Client: The site features an isoleucine on a loop, with several binder side chains gathered around it. The target is a DUF6894 domain-containing protein from Alphaproteobacteria: MRFYFDVTNGEHSRDDIGTELADRDEARAEALAVLAPIAGDVFPDEKACSVSVTVRDSDRRPIFQASLALVEGWID

The starting design is an 87-residue minibinder: SAEELAEELVEAARRGREAGEEYLEELIEGIVEEYPDMADEIFERALERIREDEELAERFLEVLKEEAKDNAYLLRKYYEIKRKLEQ

The predicted pose of the binder on its target:
Amino acid sequence: MRFYFDVTNGEHSRDDIGTELADRDEARAEALAVLAPIAGDVFPDEKACSVSVTVRDSDRRPIFQASLALVEGWID
Amino acid sequence: SAEELAEELVEAARRGREAGEEYLEELIEGIVEEYPDMADEIFERALERIREDEELAERFLEVLKEEAKDNAYLLRKYYEIKRKLEQ
């Protein structure tokens, strides 16, 4: 089955190539595996408030999304 | 073939920043534009070759990260390859 992994981290980036995976559970695992390191590289940058990975199926329909957001503030 | 393109990627990276960087960028862009069906295999075979040479792997990842700025597929490949090199 072919899945597509779009990324949003301030700007939206579309995956038009995709990857062959066995099922939706593998696609979910792949989305989660890439989300964390992207977030770690992005959050020190002032332009990014959140990172999202959206999985689309072979019909290009969104079926899964995972997001991480950084919310910060001084406490006084 | 996927093997030939993977070897081209590795040889471009081996030439270093002065001689090969622009060619490596063009190859990566060309793969996603002209050979989308082979892209996964090409990068897998490239990983097999760069795994043995830490300096080469770092150079390859540096260029791939730059090309991935506007391309979600390449971004996922960058982190996938980086992860596998760290195992």

Consultant: That isoleucine is the target's I17. Every structure and binding outcome here is a computed prediction, with no assay behind it. Each mutant is compared with the parent, the best binder design so far.

Client: The binder's R76, in helix 5, lies against target F5, E30 and V34, with a salt bridge to E30 and a hydrogen bond to T19. Is the effect of R76->F on affinity positive, negative, or null?

Consultant: Negative, as predicted. Phenylalanine keeps the packing but makes neither polar bond, which suggests those bonds matter.

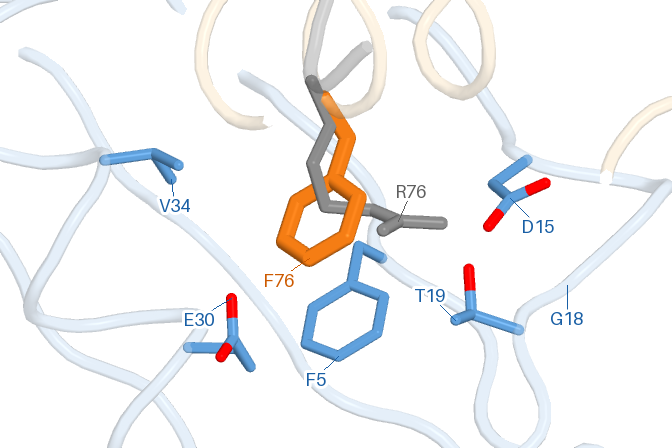
R76->F near target F5, T19, E30 and V34, with the old side chain gray, the new one orange and target residues blue. Throughout, dashed lines are the polar contacts of just the one model drawn; the text follows the consensus of the predictions, so the two can differ.

Client: Y73, on the same helix, rests on target D15 and I17. Does Y73->F weaken binding?

Consultant: Yes, in the model it does. The ring still meets I17 but loses D15, so the hydroxyl probably helps it reach that aspartate.

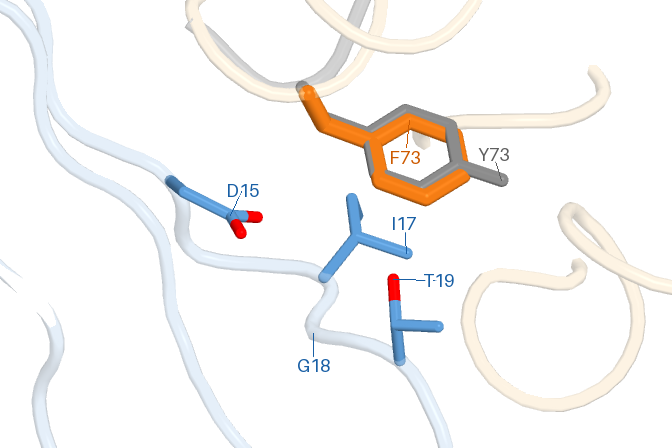
Y73->F beside target D15 and I17.

Client: Binder K77 grazes target T19, while Y79 covers target V34, P37, I38 and D41, hydrogen bonding to the last. Should K77->I with Y79->Q go into the affinity-maturation round?

Consultant: Optional; predicted binding seems unaffected. I77 makes no lasting contact, Q79 keeps only P37, and binder R76 settles against T19. The tyrosine's contacts may be dispensable, though the pair hides individual effects.

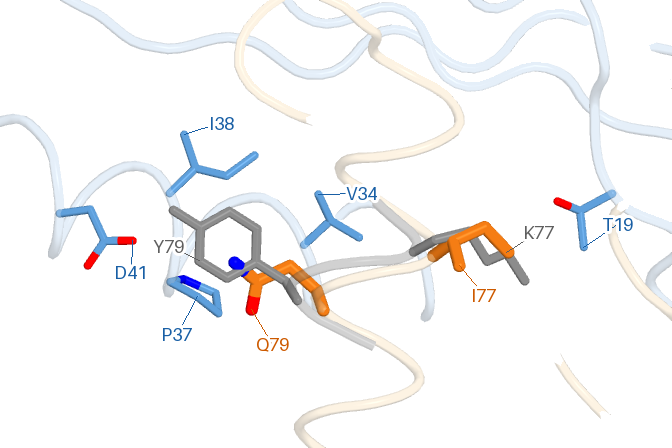
K77->I and Y79->Q with target T19, V34, P37, I38 and D41.

Client: Back to the tyrosine on target D15 and I17. Is Y73->M positive, negative, or null?

Consultant: Strongly negative for predicted affinity. Methionine holds only I17, and binder P36 loses its contact there, although binder A72 gains a backbone hydrogen bond with target R14. A flexible chain probably supports this loop less well than a ring.

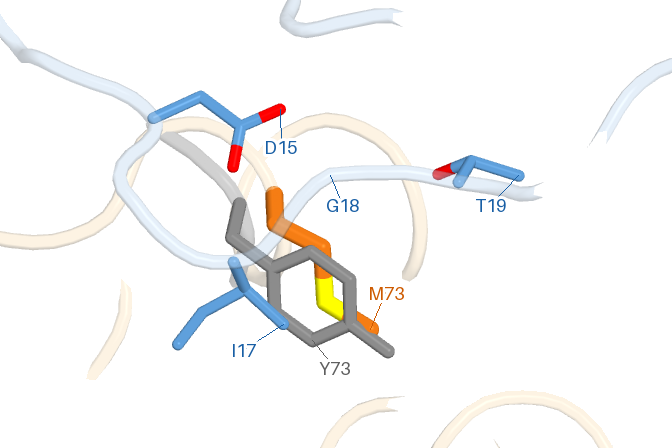
Y73->M beside target D15 and I17.

Client: Binder L75 nestles against target V7 and I38. Does L75->V weaken binding?

Consultant: No, modelled binding looks unaffected. Valine loses V7 but keeps I38, which is apparently enough.

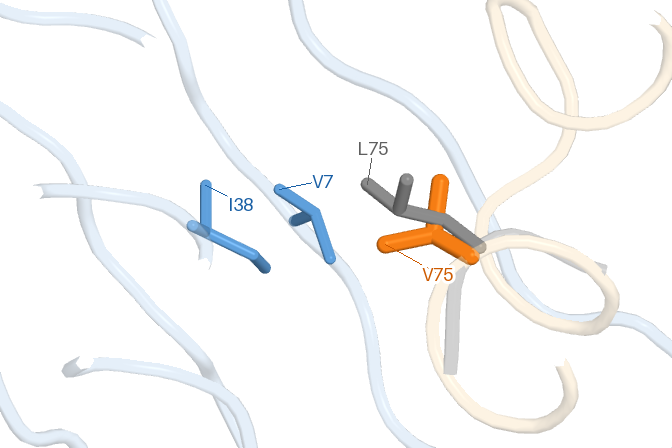
L75->V with target V7 and I38.

Client: Should L75->F, replacing that same leucine on V7 and I38, go into maturation?

Consultant: No; it seems to undermine predicted binding. Both contacts persist, so they don't explain the drop. The ring may be too bulky.

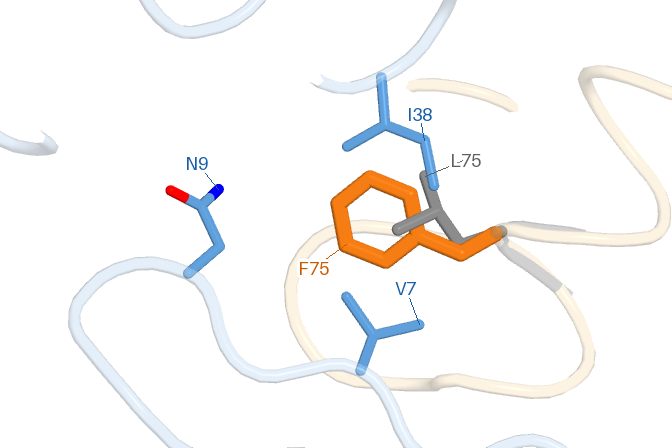
L75->F with target V7, N9 and I38.

Client: Binder A72 sits against target V7, S13 and D15, with a backbone hydrogen bond to S13. What is the effect of A72->W?

Consultant: Strongly negative in the prediction, and the binder can no longer be placed reliably. Alanine likely fills a space far too tight for tryptophan.

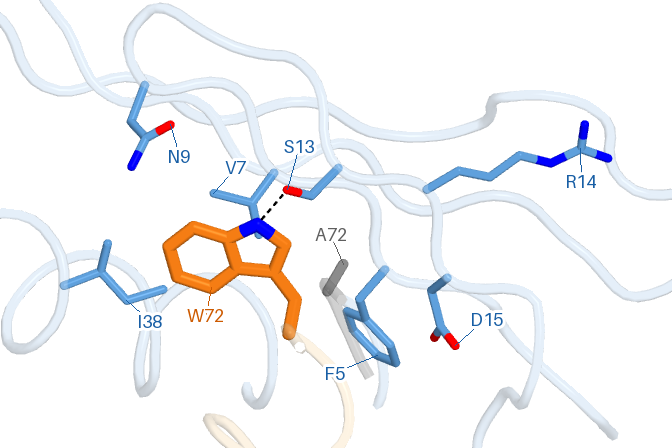
A72->W among target V7, S13, R14 and D15.

Client: Binder E80, in helix 5, lies near another negative charge, target E30. Does E80->Q weaken binding?

Consultant: No, it is predicted to strengthen it, and this mutant becomes the parent. Q80 hydrogen bonds to E30, and binder A72 adds contact with target R14. The neutral amide presumably replaces repulsion with attraction while keeping nearly the same shape.

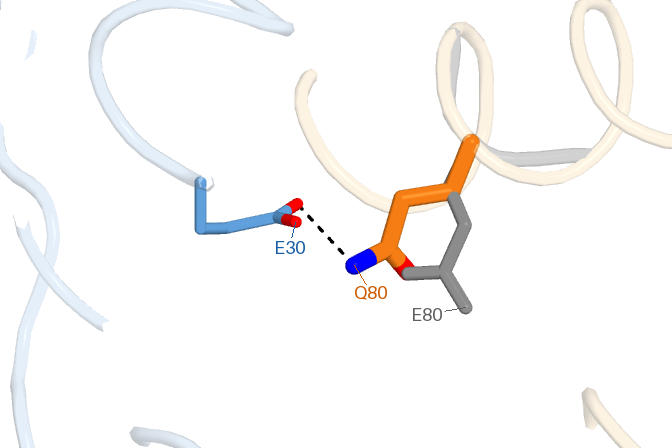
E80->Q beside target E30.

Client: Binder K77 only brushes target T19. Should K77->N go forward?

Consultant: No; computed binding suffers. N77 has no stable contact, binder D40 stops packing against T19, and binder R76 loses both its packing on target E30 and the salt bridge it makes to target D15 in this parent. The cost may therefore be indirect.

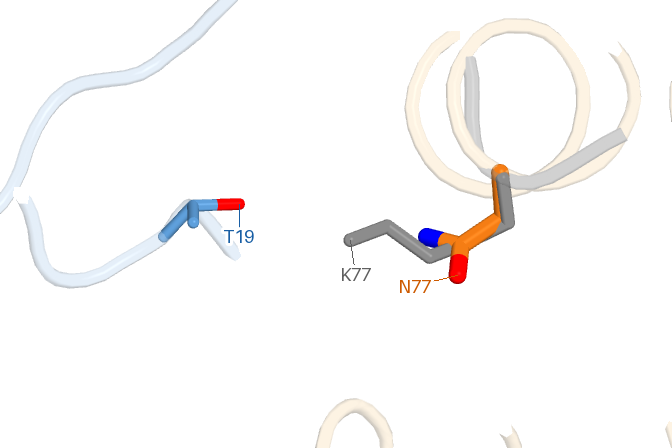
K77->N beside target T19.

Client: Binder R76 now bridges target D15 and E30, besides meeting F5, T19 and V34. Is R76->P positive, negative, or null?

Consultant: Negative, by prediction. Proline touches target F5, V7, V34 and I38, and the binder shifts, its D40 leaving T19 for a salt bridge with target R2. Losing arginine's polar bonds probably hurts again, and proline may also strain the helix.

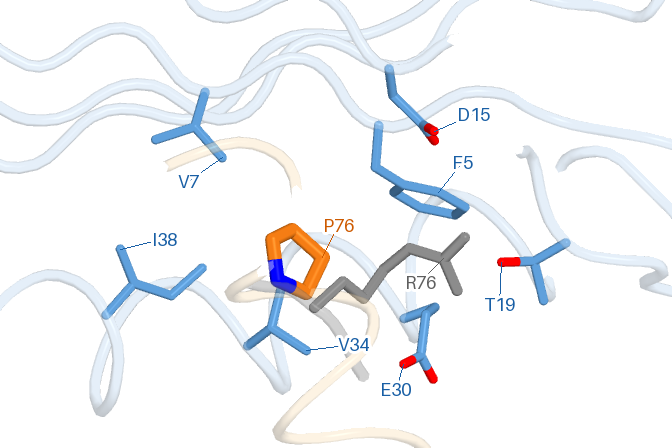
R76->P among target F5, V7, D15, E30, V34 and I38.

Client: Binder Y79 lies along the target helix and hydrogen bonds to its D41. Does Y79->F weaken binding?

Consultant: No, predicted binding looks unaffected. The ring still covers target V34, P37, I38 and D41, so the hydrogen bond seems to add little.

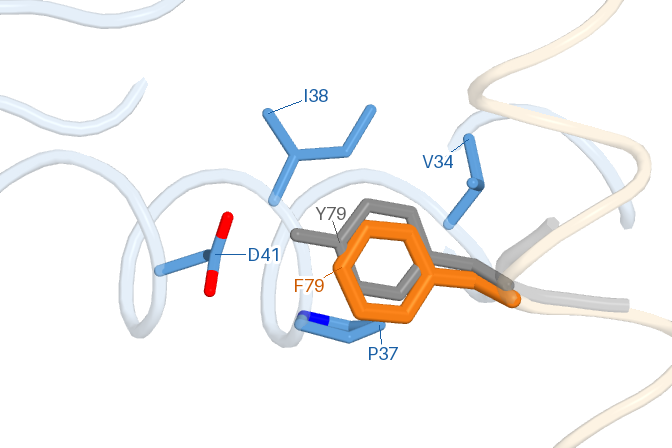
Y79->F against target V34, P37, I38 and D41.

Client: Should Y73->I, replacing the ring on target D15 and I17, join the maturation round?

Consultant: No; it is expected to undermine binding severely, and no dependable bound arrangement emerges. A short, branched side chain probably cannot supply tyrosine's flat surface and polar tip.

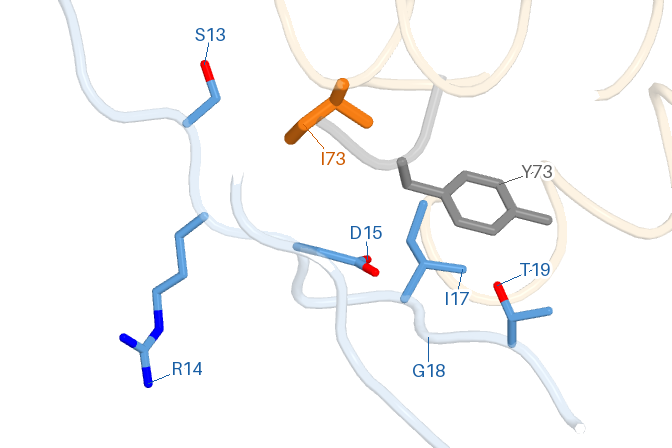
Y73->I near target D15, I17 and G18.

Client: D70, in a binder loop, is close to the similarly charged target E11. What does D70->S do to affinity?

Consultant: The predicted effect is null. Serine removes the charge pairing and just skims target S13. Perhaps repulsion between these two residues is weak to begin with.

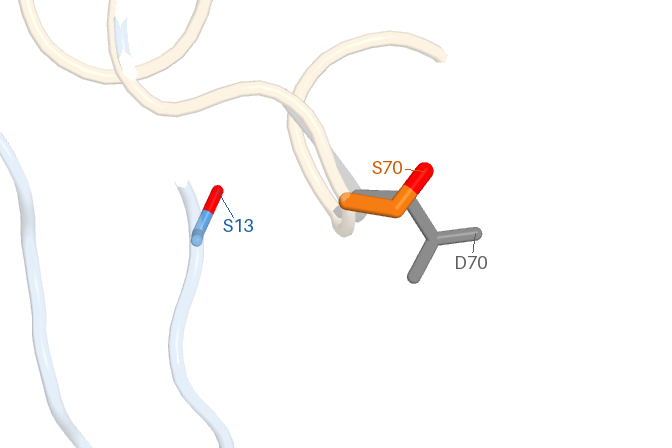
D70->S beside target S13.

Client: V32, in binder helix 2, touches target I17. Does V32->L weaken binding?

Consultant: No, it strengthens modelled binding and joins E80->Q in the parent. The partner is still I17. Leucine may fit it more snugly, or help by favoring a helix more than valine does.

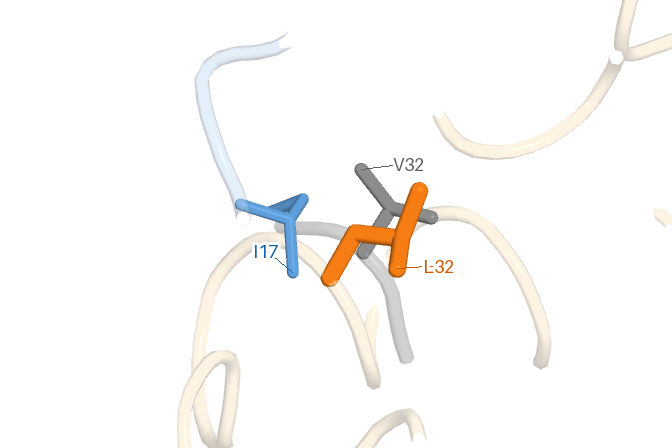
V32->L against target I17.

Client: Binder R83, late in helix 5, scarcely reaches target A33. Should R83->E be included?

Consultant: Optional; computed binding seems unchanged. Glutamate finds no steady partner, suggesting this position is peripheral.

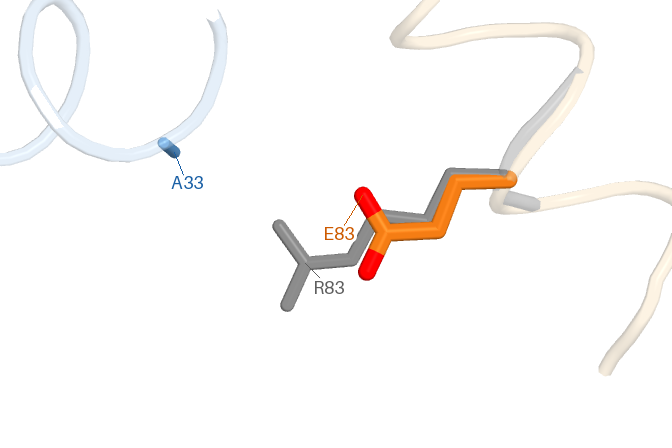
R83->E near target A33.

Client: Binder D70 now grazes target S13, and Y79 still covers target V34, P37, I38 and D41. Is D70->M with Y79->S positive, negative, or null?

Consultant: Negative, in the model. M70 only skims target E11 and S13, and S79 hardly reaches the target helix. Binder N71 loses its backbone hydrogen bond to S13, despite gains elsewhere, including a salt bridge from binder K82 to D41. Lost packing at 79 may contribute, but neither substitution is isolated.

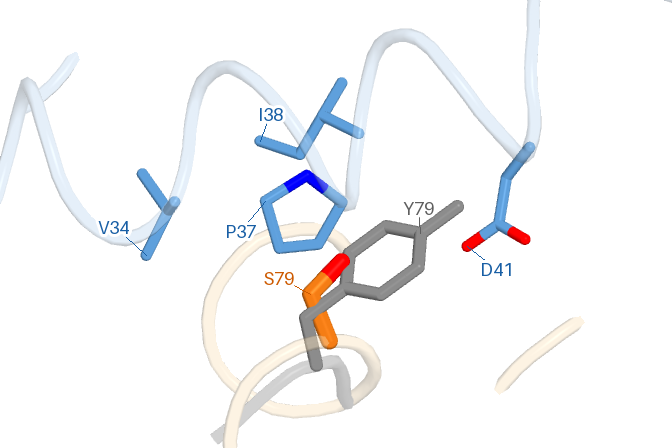
Y79->S with target V34, P37, I38 and D41.

Client: Does R83->Y, at that glancing contact with target A33, weaken binding?

Consultant: No, predicted binding looks unaffected. Tyrosine, like glutamate, makes no lasting contact here.

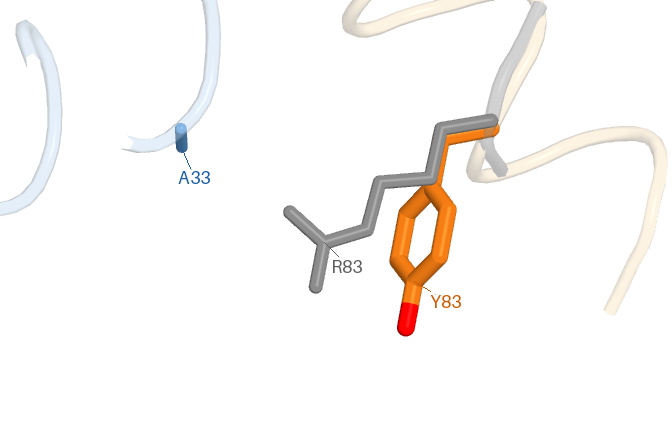
R83->Y near target A33.

Client: Should Y79->W go in, enlarging the ring on target V34, P37, I38 and D41?

Consultant: Optional; expected affinity is about the same. Tryptophan loses I38 and the hydrogen bond but keeps the other packing, while binder K65 gains a salt bridge to D41. This surface seems to accept various rings.

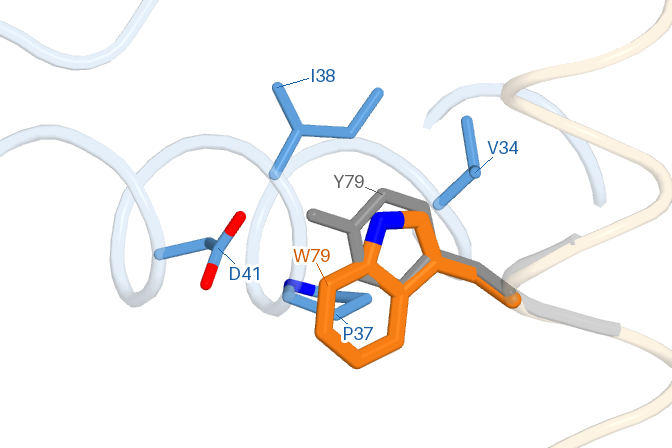
Y79->W against target V34, P37, I38 and D41.

Client: Binder E18, in a loop, and R45, in helix 3, have no steady contact with the target. What is the effect of E18->G with R45->E?

Consultant: Positive for predicted affinity, so both are kept. Neither new residue engages the target, so contacts don't explain the gain, and neither can be credited alone.

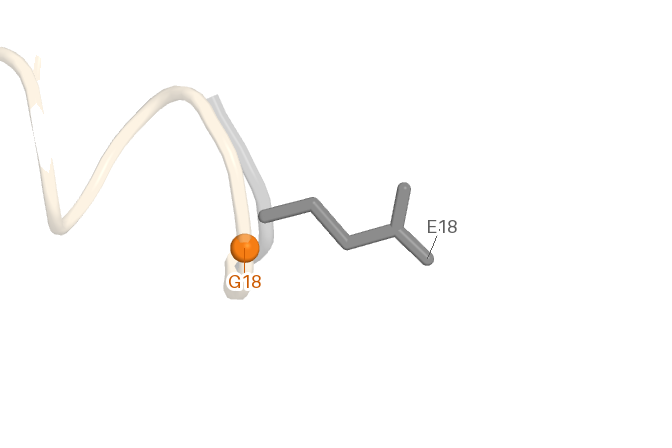
E18->G, with no target residue close enough to draw.

Client: Which design is best overall?

Consultant: The one carrying E18->G, V32->L, R45->E and E80->Q, which has a confidently modelled interface and is predicted to bind far better than the start: SAEELAEELVEAARRGRGAGEEYLEELIEGILEEYPDMADEIFEEALERIREDEELAERFLEVLKEEAKDNAYLLRKYYQIKRKLEQ

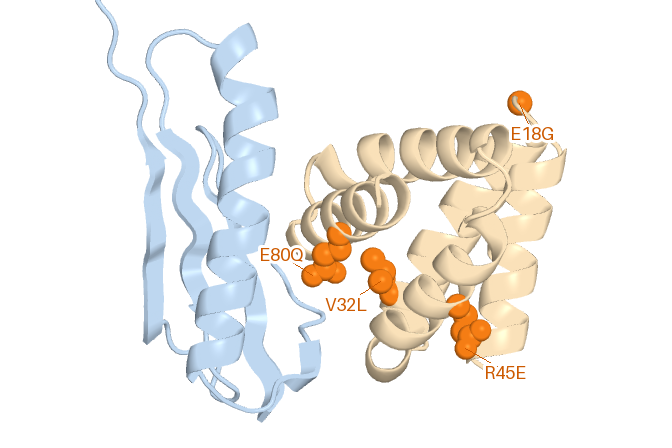
The final complex, with the target pale blue, the binder pale orange and side chains that differ from the start as orange spheres.

Client: So what does this target want from a binder?

Consultant: The predictions favor an interface carried by helix 5. It has a small alanine at 72 against target V7 and S13, a tyrosine at 73 across target D15 and I17, and an arginine at 76 that combines packing with bonds to target D15, T19 and E30. Around these they favor a modest aliphatic residue at 75 on target I38, glutamine at 80 facing E30, and leucine at 32 on I17. Any of the three aromatic rings serves at 79, and 83 is tolerant.

They disfavor large rings at 72 or 75, replacing Y73 or R76, asparagine at 77, methionine at 70 combined with serine at 79, and a negative charge beside the target's E30.